# Minibinder replacements against an ArnR1-like winged helix protein

The target is an ArnR1-like winged helix-turn-helix domain-containing protein from Methanosarcinales.

Target sequence: MEEDYDELDDLIMQKPSEGDRVRMEHEMLDKAASHPIRRQIVISIGVFGKAEAGIKAEVETDDNTLKYHMDFLKNANIVVIKEDLFRLTDSGVDMLASIKSHKE

Starting binder sequence: SFLEELGKSLSKEQKEKLRKIKNSVNETVNKLWPIANEMGRPIEIMKIIAILDDISGMLSELTAQ

Backbone model:
Amino acid sequence: MEEDYDELDDLIMQKPSEGDRVRMEHEMLDKAASHPIRRQIVISIGVFGKAEAGIKAEVETDDNTLKYHMDFLKNANIVVIKEDLFRLTDSGVDMLASIKSHKE
Amino acid sequence: SFLEELGKSLSKEQKEKLRKIKNSVNETVNKLWPIANEMGRPIEIMKIIAILDDISGMLSELTAQ
């Protein structure tokens, strides 16, 4: 006789909620876009990418604040570093497009 | 913002104390991100990060020029 029916049911019932996870990822992306300095960083990087020194020259804030927001964007999967350039992910390109459509 | 207007009533010393608190909040977020990533970004930790980031933003508005 197969054993413990409770153990199989527990494994099935413990599956994580994909809806909750997707909603939190969406909320974190919205959070990333809500801060003016993070919007300025995304604009500065643009669709072609930019070195950190260029971002620092265009985004007027202190070094500690800039590092915080750049790290936030990396952790939120809005930006990546590739070959010494900051580049936008697909989510970052969507954020940039949203920012520019607000101006229009 | 209303917080920026409220900040105009703060002394230089009060703003500097708030900036130090903001920096401490930012450091806490920076320490939480690697932990969250190692755990697979559980919802409860991500909510904590979001709340702390909101607090940091409000402190930035209070201490703006």
């Amino acid at each position: 006789m197969e054993e413990d029916y409770d153990e199989l049911d527990d494994l099935i019932m413990q599956k994580p909620s994909e809806g909750d996870r997707v909603r939190m990822e969406h909320e974190m992306l919205d959070k990333a876009a809500s801060h003016p300095i993070r919007r300025q960083i995304v604009i500065s990087i643009g669709v072609f990418g930019k070195a950190e020194a260029g971002i620092k020259a265009e985004v007027e804030t202190d070094d500690n604040t800039l590092k915080y927001h750049m790290d936030f964007l990396k952790n939120a999967n809005i930006v990546v570093i590739k070959e010494d350039l900051f580049r936008l992910t697909d989510s970052g390109v969507d954020m940039l497009a949203s920012i520019k459509s607000h101006k229009e | 913002s209303f917080l920026e207007e409220l900040g105009k009533s703060l002394s230089k010393e009060q703003k500097e104390k708030l900036r130090k608190i903001k920096n401490s909040v930012n450091e806490t977020v920076n320490k939480l991100w690697p932990i969250a990533n190692e755990m697979g970004r559980p919802i409860e930790i991500m909510k904590i990060i979001a709340i702390l980031d909101d607090i940091s933003g409000m402190l930035s508005e209070l201490t703006a020029q």

All structures and binding effects here are computed rather than measured, and may be mistaken.

## The helical faces around target Lys31 and Phe72

Engineered into the starting binder, Lys22 to Thr and Asp54 to Asn are predicted to loosen binding. Lys22 only grazes target Thr65, so little is lost there. Asp54, on helix 3, forms a salt bridge with target Lys31, which neutral Asn reduces to a hydrogen bond, the likelier cost. The starting design remains the current lead.

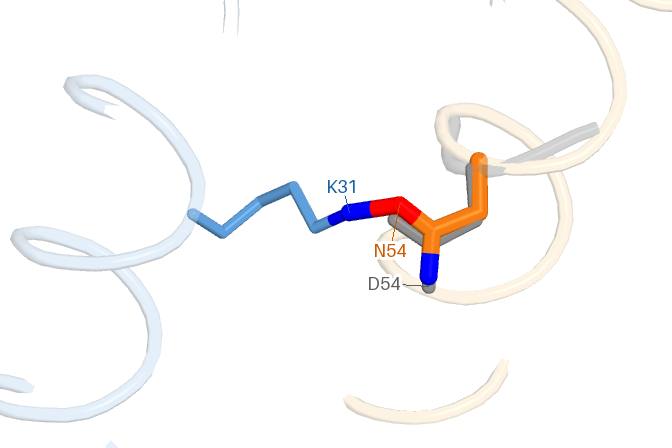
Asp54 to Asn beside target Lys31, with the old side chain gray, the new one orange and target residues blue. The close-ups each come from a single predicted structure, whose polar contacts are dashed; some don't hold up in repeat predictions, and the text doesn't count them.

Trp33 to Leu, Asp53 to Glu and Ser56 to Gly presumably make the binder far inferior to the current lead. No reliable complex emerges. In the lead, Trp33 rests on target Phe72 and Asn75, while Asp53 pairs with target Arg38, hydrogen-bonds to Tyr68 and touches Phe72. Ser56 hardly reaches the target, but Gly could weaken its helix.

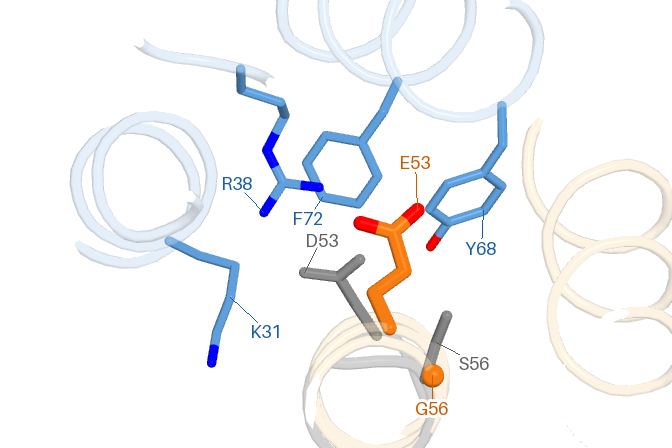
Asp53 to Glu and Ser56 to Gly, overlaid on the earlier pose, with target Lys31, Arg38, Tyr68 and Phe72.

Predicted binding by the mutant carrying Trp33 to Phe and Asn37 to Leu surpasses that of the current lead. Phe33, on helix 2, keeps the contacts of Trp and adds target Met28 and Ala76, suggesting that the smaller ring seats better. Leu37 packs against target Asn75 in place of a hydrogen bond, and binder Arg41 loses its own bond there. Both replacements carry forward.

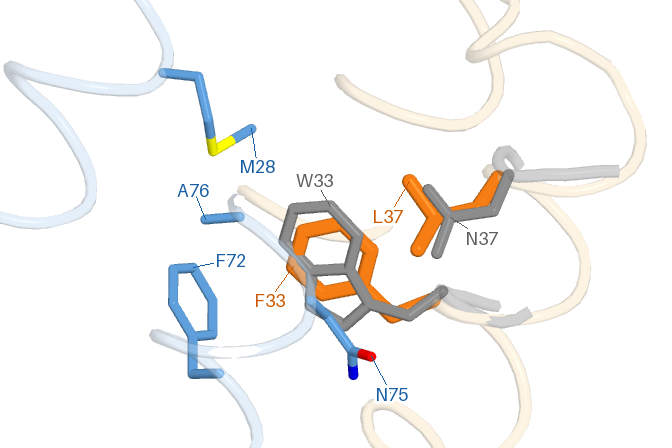
Trp33 to Phe and Asn37 to Leu with target Met28, Phe72, Asn75 and Ala76.

After Ala50 to Leu and Asp54 to Glu, the predicted affinity is higher. Ala50 reaches only target Lys31, whereas Leu spans Glu27, Met28 and Lys31, plausibly covering more nonpolar surface. Glu54 retains the negative charge but has no steady partner in this model. This mutant becomes the current lead.

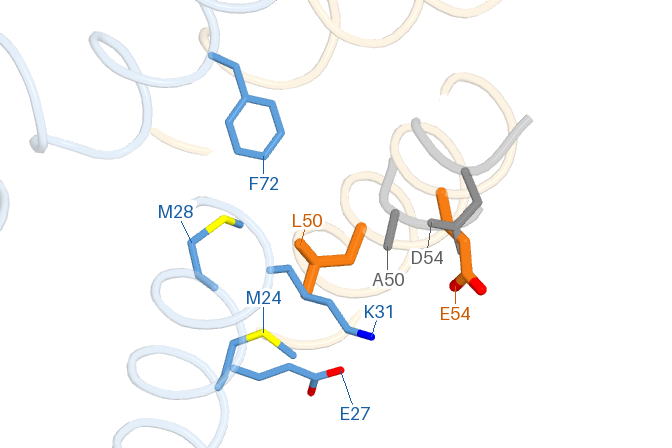
Ala50 to Leu and Asp54 to Glu with target Glu27, Met28 and Lys31.

## Target Tyr68, Asn75 and their neighbors

Introduced together, Glu4 to Lys, Asn30 to Val and Leu37 to Asn are expected to tighten binding. Position 4 stays off the interface. Val30 lies against the ring of target Tyr68, which Asn only brushes. The restored Asn37 hydrogen-bonds to the backbone of target Asn75, as does binder Arg41, so Leu37 may have contributed little earlier. All three replacements are kept, and in this new lead Glu54 pairs with target Lys31.

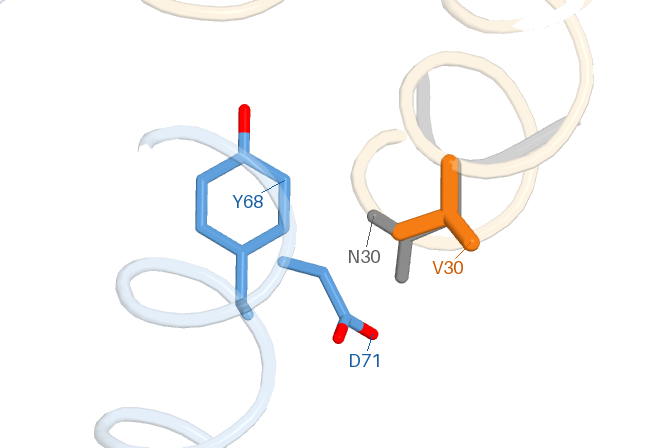
Asn30 to Val with target Tyr68 and Asp71.

Asn37 to Arg, Asp53 to Glu and Glu54 to Arg presumably leave the binder far behind the current lead. Arg37 gains hydrogen bonds to target Lys74 and Asn77, and Glu53 keeps the partners of Asp. However, Arg54 puts a positive charge beside target Lys31 in place of a salt bridge, and binder Arg41 loses its pairing with target Glu25. These losses may outweigh the added bonds.

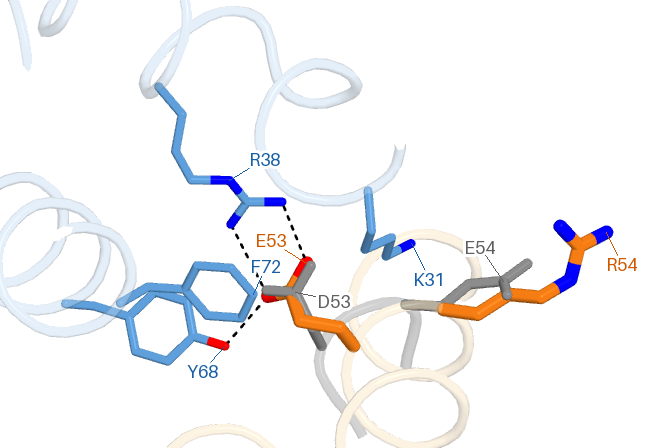
Asp53 to Glu and Glu54 to Arg with target Lys31, Arg38, Tyr68 and Phe72.

With Phe33 to Lys and Asp53 to Glu, computed binding trails the current lead by a wide margin. The mutant finds no convincing pose. Lys removes the ring that lies on target Phe72, Asn75 and Ala76 and brings charge to a largely nonpolar patch, though Glu53 may share the blame.

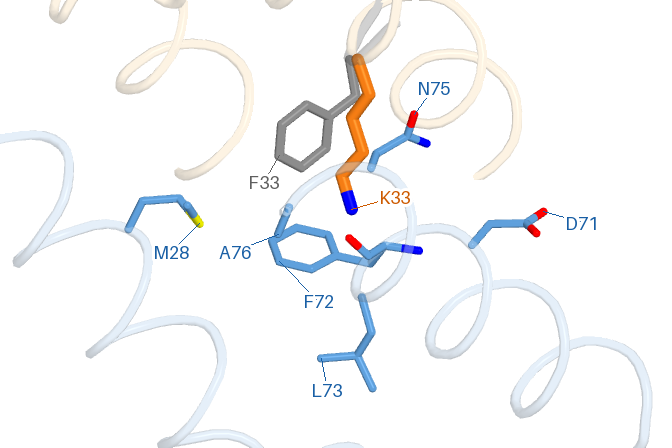
Phe33 to Lys, overlaid on the earlier pose, with target Met28, Phe72, Asn75 and Ala76.

After Phe33 to Val, Pro34 to Gly and Ile49 to Leu, the expected affinity is much lower. Again the binder cannot be placed reliably. Val is probably too short to replace the ring, and Gly removes the side chain that meets target Asn75. Ile49 only skims target Phe72 in the lead.

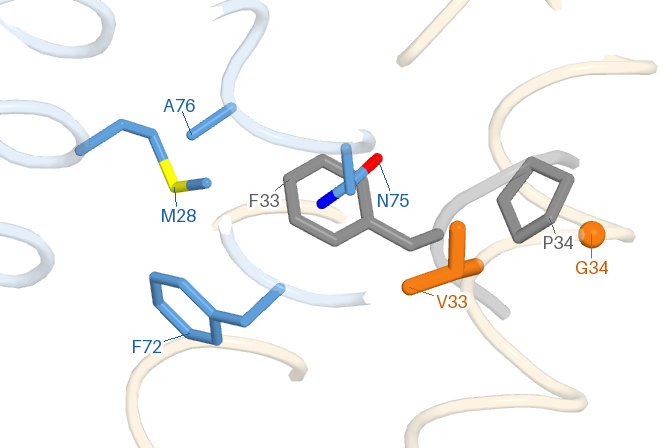
Phe33 to Val and Pro34 to Gly with target Phe72, Asn75 and Ala76.

Built into the current lead, Lys22 to Arg, Val29 to Ala and Leu50 to Met are predicted to preserve binding. Position 22 remains peripheral. Ala29 gives up most of Val's packing on target Tyr68 and Phe72, while Met50 still covers target Met28 and Lys31. A new salt bridge from binder Asp53 to that lysine may compensate. The lead is unchanged.

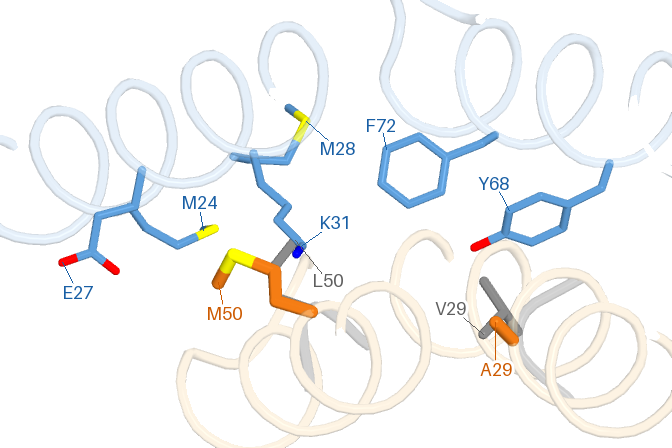
Leu50 to Met and Val29 to Ala with target Met28, Lys31, Tyr68 and Phe72.

As a partner for the target, the mutant with Val30 to Gln, Pro34 to Asp and Glu54 to Lys is presumably far inferior to the current lead. Gln30 still touches target Tyr68, but Asp34 loses Asn75. Lys54 forfeits the salt bridge to target Lys31 and may repel it.

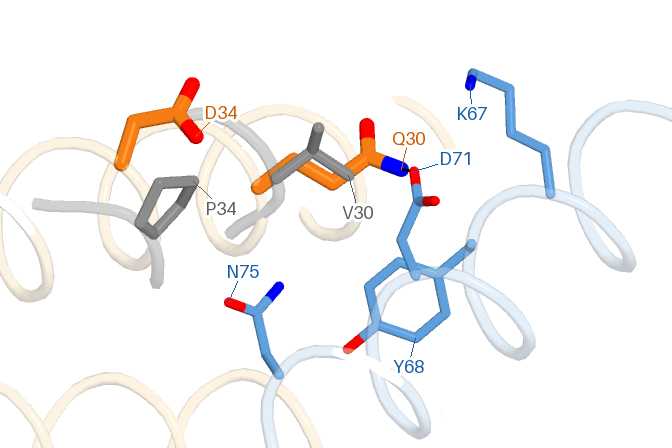
Val30 to Gln and Pro34 to Asp with target Tyr68, Asp71 and Asn75.

Modelled binding with Val29 to Trp, Leu50 to Glu and Glu54 to Gln falls far short of the current lead. No dependable pose is found, leaving several suspects. Trp may crowd target Tyr68 and Phe72, Glu50 brings an acid near target Glu27 and Met28, and Gln54 cannot form a salt bridge.

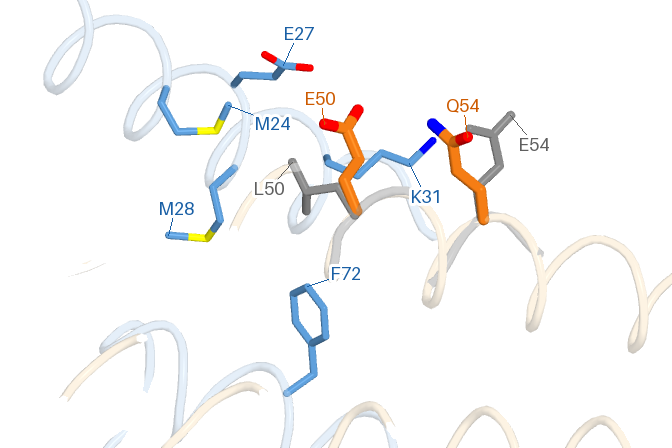
Leu50 to Glu and Glu54 to Gln, overlaid on the earlier pose, with target Glu27, Met28 and Lys31.

## The binder loop and its flanking helices

After Asn37 to Asp, Arg41 to Gln and Ile43 to Val, the predicted affinity is lower. Asp37 lacks the amide donor that Asn offers target Asn75. Arg41, in the loop, links target Glu25 to the backbone of Asn75 and Ala76, and Gln holds none of these. Val43 keeps target Asp20 but lets go of Pro16, Arg21 and Met24. The lead stands.

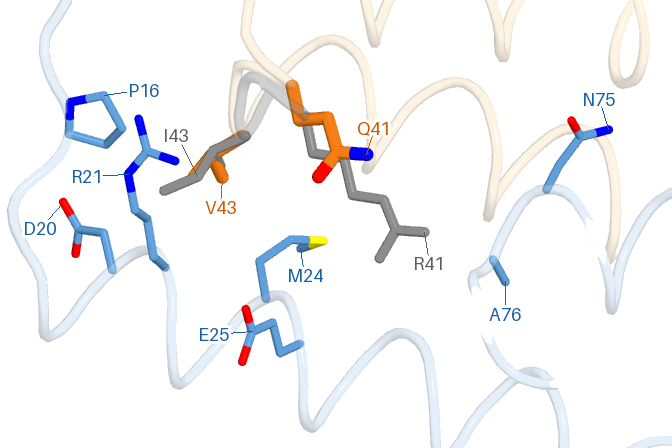
Ile43 to Val and Arg41 to Gln with target Asp20, Met24, Glu25, Asn75 and Ala76.

Placed in the current lead, Leu50 to Phe and Asp53 to Glu are expected to weaken binding. Phe50 adds target Met24 and Glu53 adds target Lys31, yet the binder loop loses its bonds to target Arg21 and Glu25. The larger side chains may shift the binder enough to cost contacts elsewhere.

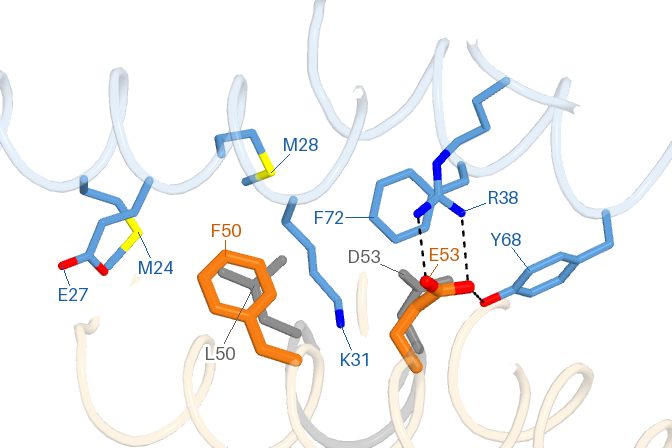
Leu50 to Phe and Asp53 to Glu with target Met24, Met28, Lys31, Arg38 and Phe72.

Pro34 to Thr and Asp53 to Tyr presumably make the binder much poorer than the current lead. Thr34 trades packing on target Asn75 for a hydrogen bond. Tyr53 still reaches target Arg38 but loses the salt bridge, along with the hydrogen bond to target Tyr68, which is the more probable cause.

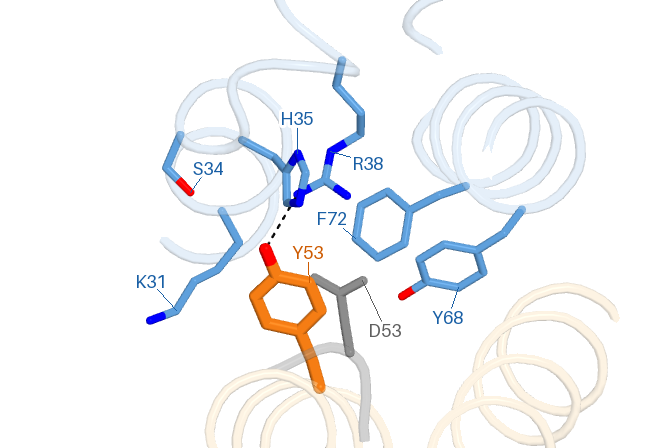
Asp53 to Tyr with target Lys31, Arg38, Tyr68 and Phe72.

Predicted binding with Pro34 to Glu and Ile43 to Asp resembles that of the current lead. Glu34 scarcely meets target Asn75, and Asp43 retains only target Met24. The contacts do not readily explain this tolerance, but neither original side chain seems essential. These replacements are not carried forward.

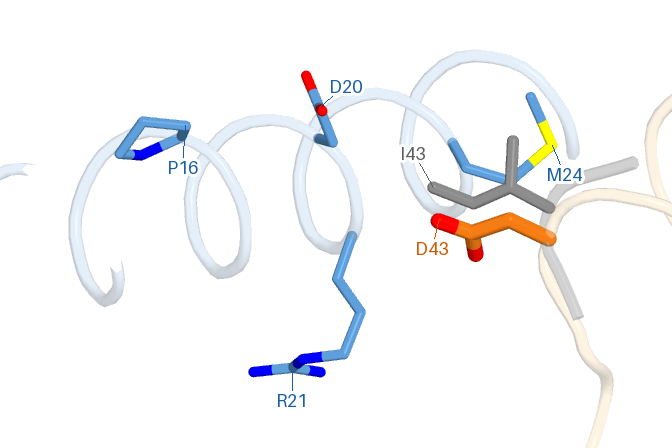
Ile43 to Asp with target Pro16, Asp20, Arg21 and Met24.

After Val29 to Tyr and Ile43 to Trp, the computed affinity is far lower. The complex has no trustworthy pose. Val29 fits against target Tyr68 and Phe72, and Ile43 against target Pro16, Asp20, Arg21 and Met24. Either site may lack room for a large ring.

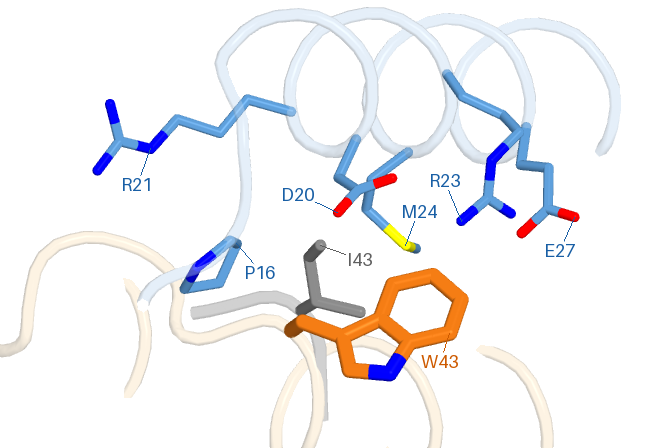
Ile43 to Trp with target Pro16, Asp20, Arg21 and Met24.

## What the predictions favor

The best design carries Glu4 to Lys, Asn30 to Val, Trp33 to Phe, Ala50 to Leu and Asp54 to Glu. Its interface is modelled confidently, and it is predicted to bind far better than the start.

Final binder sequence: SFLKELGKSLSKEQKEKLRKIKNSVNETVVKLFPIANEMGRPIEIMKIILILDEISGMLSELTAQ

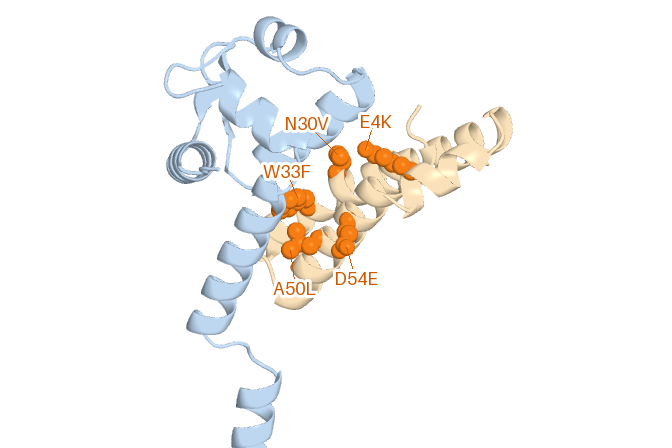
The whole final complex, with the target pale blue, the binder pale orange and side chains that differ from the start as orange spheres.

Every mutant combines replacements, so individual preferences are inferences. For packing, the predictions favor binder Phe33 against target Phe72 and Ala76, compact side chains at binder positions 29 and 30 against target Tyr68, and Leu or Met at binder position 50 over target Met28 and Lys31.

For polar contacts, they favor binder Asp53 beside target Arg38 and Tyr68, and an acid at binder position 54 facing target Lys31. Binder Asn37 and Arg41 hold the target backbone around Asn75, with Arg41 also reaching target Glu25. Binder positions 22, 34 and 43 tolerate some change.

The predictions argue against losing the aromatic ring at binder position 33, adding large rings at 29 or 43, putting charge at 50, and using neutral or positive side chains at 54. Replacing Asp53 is also best avoided, since every mutant that does so is predicted to bind worse, even with Glu.